Scientist: This site on S-protein homolog 7, from Arabidopsis thaliana, presents a strand's backbone for hydrogen bonding amid aromatic and charged side chains. How does a minibinder satisfy such a mixed surface?

The target sequence is: SKLFPKNQLYFRNSFNRNYDILTVHCKSDKDDLGIHTVARSYVYFFKFGDSIFGDTEIVCTLNHGVSATKYKVTFTAYKESRFVIRFGAIKIWEARDDGIYLTDEDHDAVKMYGW

The 74-residue starting binder is: MTPEELLASEAARVGTGTDLDTNEEYEVYVIEEPDGDVTVMVRSPDGWRDYLEDATPEQVAFLRAARDEVRARR

Structure prediction before any mutation:
């Protein structure tokens, strides 16, 4: 049914100059999604329904390279509102040379984090 | 489009996806129709299907831009 669309998180490798591979590792309270490597210009995404307890949170670690020992940023990529009913959030996270950007229903791309 | 034709157009593949509720994993392709419309297809062991039939304009624009950049890098 279209009445309860799933949430969708996108992660795109938007590196242009200095980095090649984006590594994305996301976890929720129920799932460890594992490490995903994303080549330049490509995307990784996933979809999911909100928890019946209204507390879904997705925490992600992004870094630029296949080595997890260099620059990495951990942040909350999605957090469900406990008191606001929403049907299908769409969050587009982009890794650019100068940081991590978010586009969603509230705003065009905005730099949220630095490397 | 047949699986063979999609493999031949590998430059149109833009990434991978996962449905966390079902654990289905898939490869994502963006196909440009002759009229300029964009179709997003997924590949699974059971075959091909349209994945984003209800895609928002933002998703379509995002995936089209990704496809264009992948093609430009070839």
């Amino acid at each position: 049914s279209k009445l309860f669309p799933k949430n969708q998180l996108y992660f795109r490798n938007s590196f242009n100059r200095n980095y090649d591979i984006l590594t994305v590792h996301c976890k929720s309270d129920k799932d460890d999604l594992g490490i995903h490597t994303v080549a330049r210009s490509y995307v990784y995404f996933f979809k999911f329904g909100d928890s019946i307890f209204g507390d879904t949170e997705i925490v992600c670690t992004l870094n630029h390279g296949v080595s997890a020992t260099k620059y990495k940023v951990t942040f909350t990529a999605y957090k469900e509102s406990r008191f606001v009913i929403r049907f299908g959030a769409i969050k587009i996270w982009e890794a650019r040379d100068d940081g991590i950007y978010l586009t969603d229903e509230d705003h065009d791309a905005v730099k949220m984090y630095g490397w | 489009m047949t699986p063979e034709e999609l493999l031949a157009s590998e430059a149109a593949r833009v990434g991978t996806g996962t449905d966390l509720d079902t654990n289905e994993e898939y490869e994502v392709y963006v196909i440009e129709e002759p009229d300029g419309d964009v179709t997003v297809m997924v590949r699974s062991p059971d075959g091909w299907r349209d994945y984003l039939e209800d895609a928002t304009p933002e998703q379509v624009a995002f995936l089209r831009a990704a496809r264009d950049e992948v093609r430009a890098r070839r």

Colleague: All structures and outcomes here are computed predictions rather than measurements, and real binding may differ. The binder's first strand pairs with target Val43, Phe45 and Lys47. Binder Leu20 rests against target Leu33, Phe46 and Phe48, while the second helix lies across target Tyr10, Arg12 and Ile92.

Scientist: Each round mutates the parent sequence, the best binder so far. What does Ala66Leu do?

Colleague: The modelled interaction gets weaker. In the second helix, alanine only grazes target Arg12, Ser41 and Val43, whereas leucine presses against Arg12 and Val43. Binder Phe62 loses its packing on that arginine, so the added bulk may disturb its neighbours.

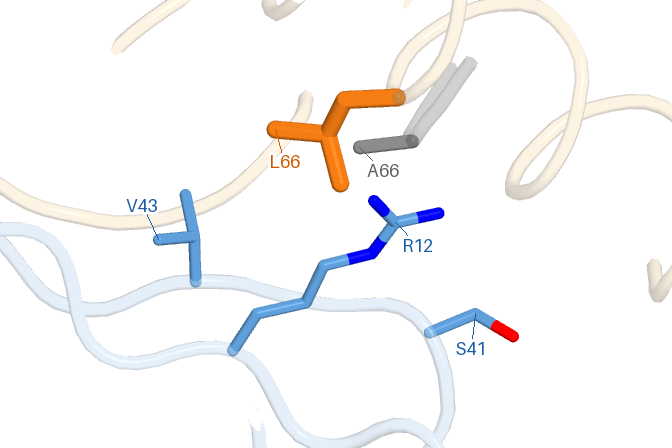
Ala66Leu beside target Arg12, Ser41 and Val43, with the old side chain gray, the new one orange and target residues blue. Each close-up shows one of several predicted models, with close polar atoms joined by dashes; only those that persist from model to model count as bonds in the text.

Scientist: And Arg13Met?

Colleague: The modelled interaction is essentially unchanged, so arginine stays. Either side chain at this loop position only brushes target Tyr42, which suggests its charge matters little.

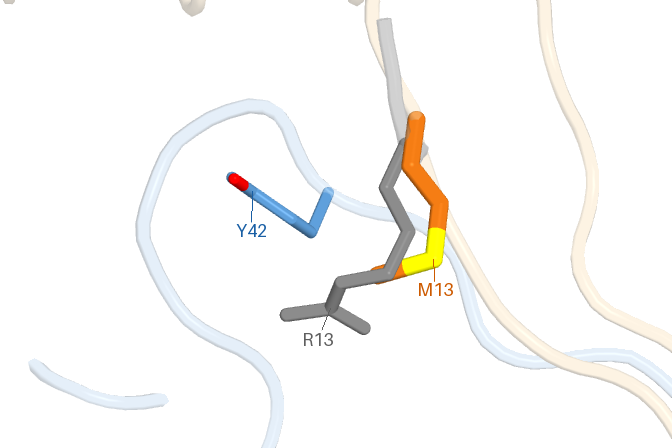
Arg13Met near target Tyr42.

Scientist: What about Ile31Leu/Glu53Asp/Phe62Val?

Colleague: Predicted strength stays about level, and the parent sequence stands. Binder positions 31, in the second strand, and 53, in a loop, make no lasting target contact. On the second helix, Phe62 covers target Tyr10, Arg12, Val43 and Ile92, while valine keeps only Ile92. The large ring may therefore be dispensable.

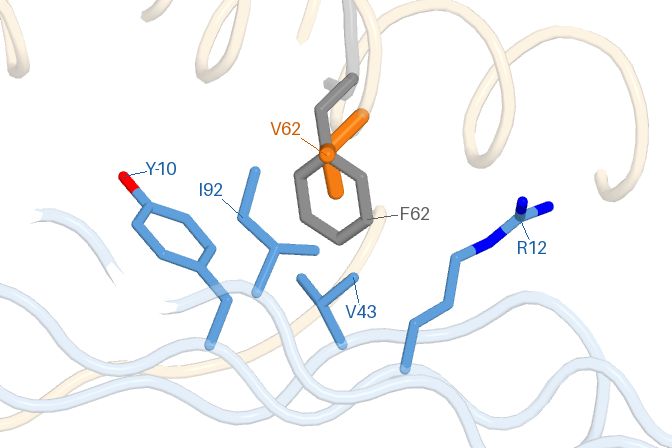
Phe62Val with target Tyr10, Arg12, Val43 and Ile92.

Scientist: How does Val14Met/Tyr51Gln/Ala65Ser fare?

Colleague: It weakens the modelled interaction. Binder position 14 keeps its backbone bond to target Val43, and helix position 65 still skims target Arg12. In a loop, however, Gln51 largely gives up tyrosine's packing against target Phe45 and Lys47. Losing that nonpolar contact is a plausible cause, though it is not isolated.

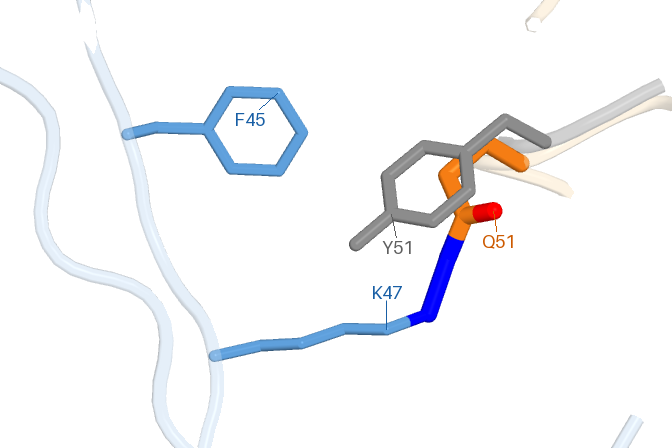
Tyr51Gln beside target Phe45 and Lys47.

Scientist: What happens with Thr18Lys/Phe62Val/Val70Ile?

Colleague: The modelled interaction gets stronger, and this becomes the parent sequence. Lys18 preserves the backbone bonds to target Phe45 and Lys47, Val62 again contacts target Ile92, and Ile70, like valine, sits against target Ser41 and Tyr42. Its helix neighbour Glu69 gains a hydrogen bond to that serine. No single mutation can take the credit.

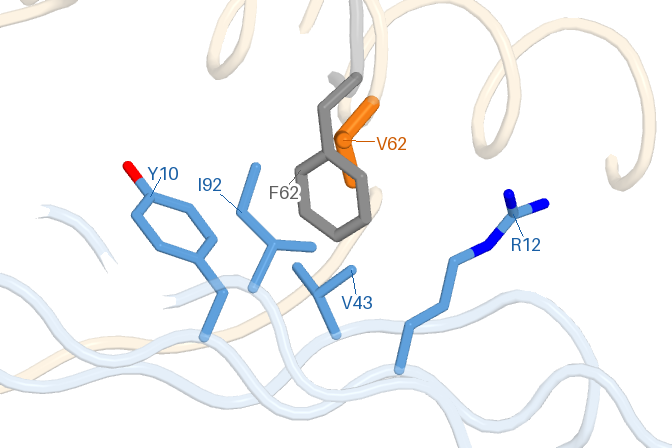
Phe62Val among target Tyr10, Arg12, Val43 and Ile92.

Scientist: And Lys18Asn on that background?

Colleague: There is little change in the modelled interaction, so lysine remains. Asparagine keeps the strand pairing and adds a hydrogen bond to target Tyr44. Such a bond may merely replace one with water, yielding no net benefit.

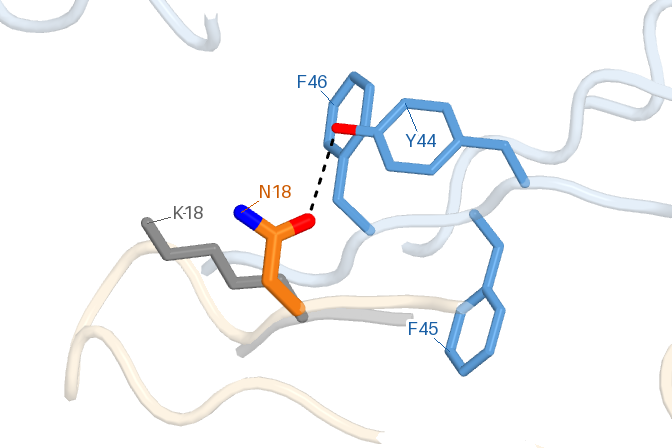
Lys18Asn near target Tyr44, Phe45 and Phe46.

Scientist: What comes of Gly15Met/Ile70Trp/Arg74Tyr?

Colleague: A much weaker modelled interaction. Glycine in the first strand hardly meets the target, whereas methionine reaches target Tyr10, Val43 and Phe45. Binder Val14 loses its backbone bond to target Val43, suggesting that bulk pries the paired strands apart. Trp70 may also contribute: it gains a hydrogen bond to target Tyr42 but stops packing against Ser41. The binder's terminal position 74 remains unengaged.

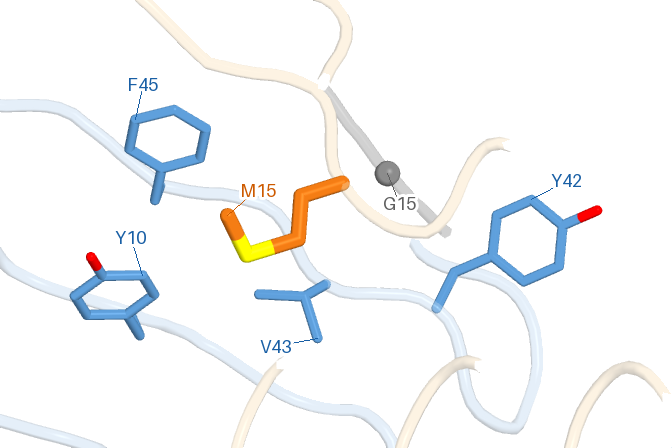
Gly15Met with target Tyr10, Tyr42, Val43 and Phe45.

Scientist: How about Lys18His/Val62Ala/Ala66Asn?

Colleague: The modelled interaction weakens sharply. His18 adds packing on target Phe46, but Ala62 nearly loses touch with target Ile92. Asn66 packs against and hydrogen-bonds to target Arg12, which alanine only grazes. Too little side chain at 62 and too much at 66 could seat the helix poorly, consistent with Ala66Leu.

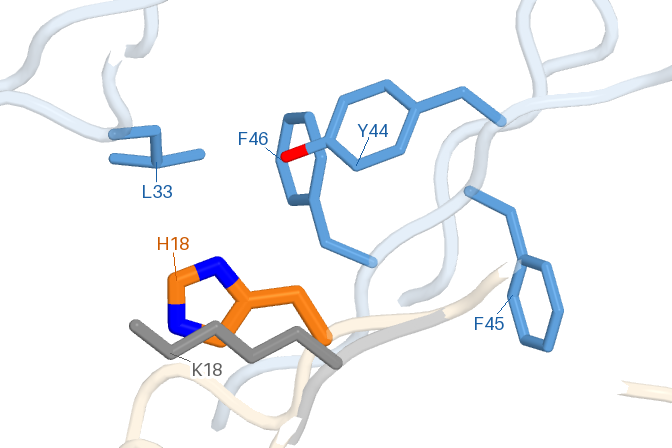
Lys18His near target Leu33, Tyr44, Phe45 and Phe46.

Scientist: What does Lys18Phe do alone?

Colleague: It makes the modelled interaction weaker. The backbone bonds persist, but the ring finds no packing partner, and binder Tyr51 loses a hydrogen bond to target Tyr10. An exposed hydrophobic ring may be unfavorable, though the contacts do not settle this.

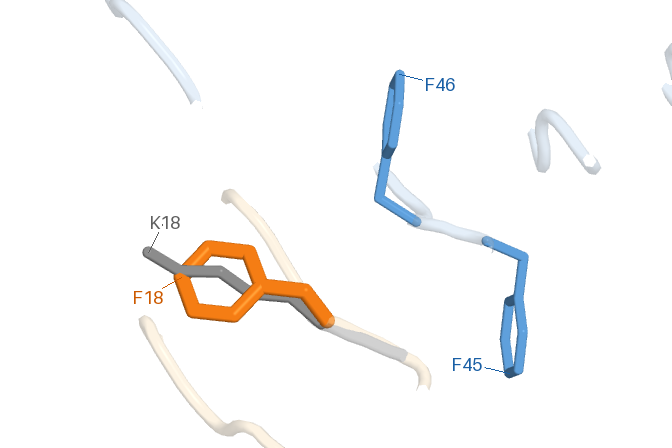
Lys18Phe beside target Phe45 and Phe46.

Scientist: And Lys18Val/Asp19Tyr/Leu20Gln?

Colleague: The modelled interaction comes out weaker. Val18 maintains the pairing, but Tyr19 exchanges aspartate's salt bridge with target Lys6 for packing on Phe45 and a hydrogen bond to Lys47. Gln20 lacks leucine's contact with target Phe48, and binder Asp21 lets go of target Phe48 and Gly49. Lost charge pairing and poorer hydrophobic coverage could both matter.

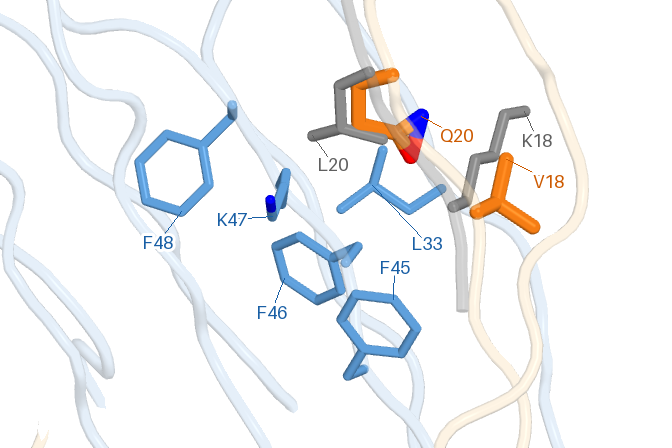
Leu20Gln and Lys18Val with target Leu33, Phe45, Phe46, Lys47 and Phe48.

Scientist: What follows from Gly17Ala/Tyr51Leu/Arg73Ala?

Colleague: The modelled interaction holds about steady, leaving the parent sequence as it is. Ala17, in the first strand, packs on target Phe45 more fully than glycine. Leu51 keeps contact with that ring but loses tyrosine's hydrogen bonds to target Gln8 and Tyr10. On the helix, Ala73 sheds a hydrogen bond to target Asn18, along with both packing and possible repulsion at target Arg40.

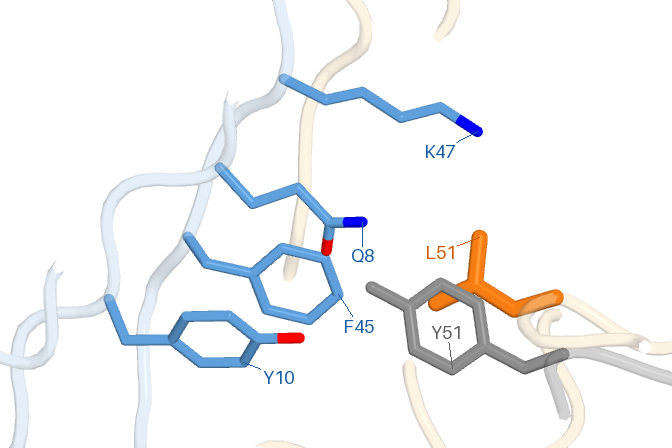
Tyr51Leu near target Gln8, Tyr10, Phe45 and Lys47.

Scientist: And Tyr51Leu by itself?

Colleague: The modelled interaction strengthens, and leucine joins the parent sequence. Tyrosine's hydrogen bonds give way to a backbone bond to target Gln8 and packing on Tyr10 as well as Phe45. Binder Val42 now meets target Phe45, and binder Leu52 meets target Tyr10 and Ile90, suggesting a snugger hydrophobic cluster. The previous round's other mutations, singly or together, apparently offset this gain.

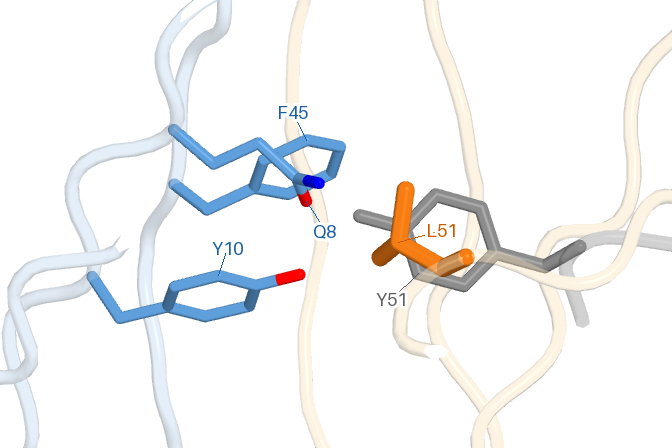
Tyr51Leu beside target Gln8, Tyr10 and Phe45.

Scientist: What about Val14Thr/Gly15Trp/Val62Asp?

Colleague: The modelled interaction gets far weaker, and the binder cannot be placed reliably, so its new contacts are unknown. Tryptophan may obstruct the strand pairing around target Val43, while aspartate would put a negative charge where valine meets the target's nonpolar Ile92 and acidic Glu94.

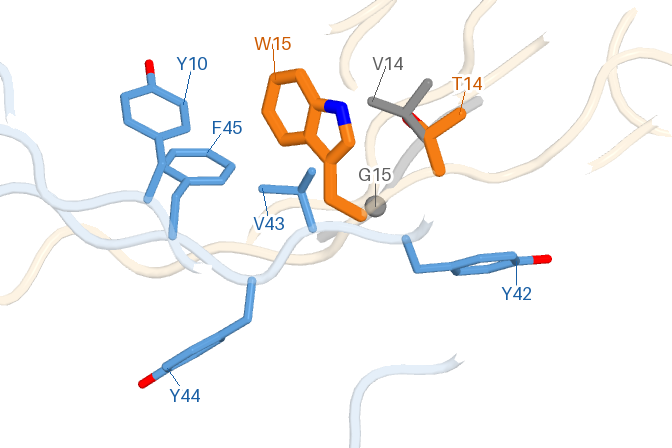
Gly15Trp and Val14Thr with target Tyr10, Tyr42, Val43, Tyr44 and Phe45.

Scientist: How does Asn23Gly/Val38Ala/Arg67Tyr fare?

Colleague: It gives a stronger modelled interaction, and all three are carried forward. They lie in the second strand, third strand and second helix respectively, with no persistent target contact before or after. Binder Tyr26 gains a hydrogen bond to target Lys47, and binder Leu51 loses its packing on target Tyr10, but these shifts do not clearly explain the gain.

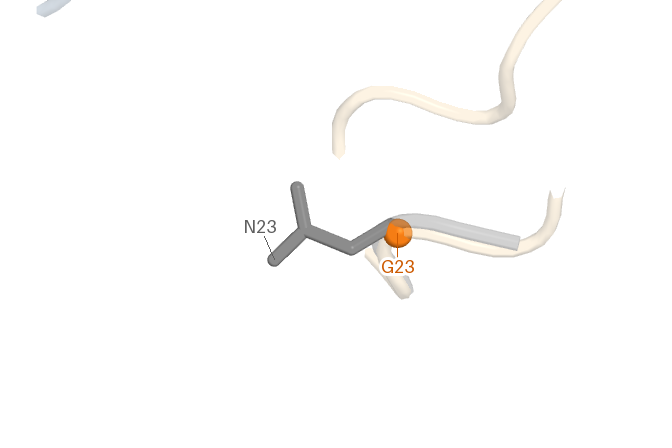
Asn23Gly, with no target residue close enough to draw.

Scientist: Which design is best overall?

Colleague: The one carrying Thr18Lys/Asn23Gly/Val38Ala/Tyr51Leu/Phe62Val/Arg67Tyr/Val70Ile. Its interface is confidently predicted, and its modelled interaction is far stronger than the starting binder's.

Its sequence is: MTPEELLASEAARVGTGKDLDTGEEYEVYVIEEPDGDATVMVRSPDGWRDLLEDATPEQVAVLRAAYDEIRARR

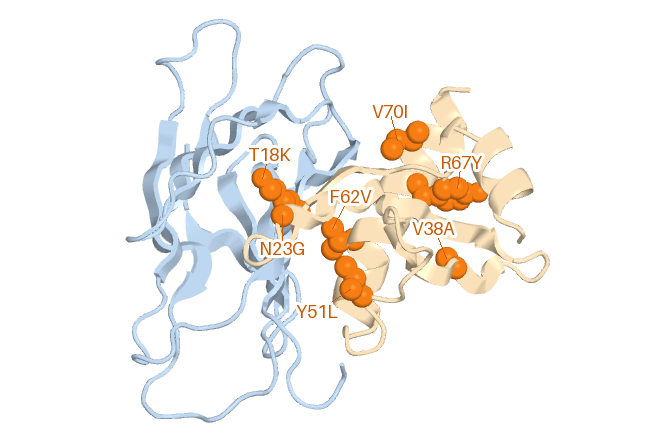
The final complex, with the target pale blue, the binder pale orange and side chains that differ from the start as orange spheres.

Scientist: So what does this target want from a binder?

Colleague: The predictions favor intact backbone pairing from binder positions 14, 16 and 18 to target Val43, Phe45 and Lys47, with lysine or asparagine over phenylalanine at 18. They favor keeping binder Asp19 and Asp21 beside target Lys6, and binder Leu20 against target Leu33, Phe46 and Phe48. Leucine at binder position 51, on target Phe45, is the clearest single gain. Along the helix, the favored design sets Val62 on target Ile92, Glu69 by target Arg12 and Ile70 on target Tyr42.

They discourage enlarging binder Ala66. Less certainly, because the mutations come in groups, they also discourage bulk at Gly15, glutamine at 20 or 51, and alanine or aspartate at 62.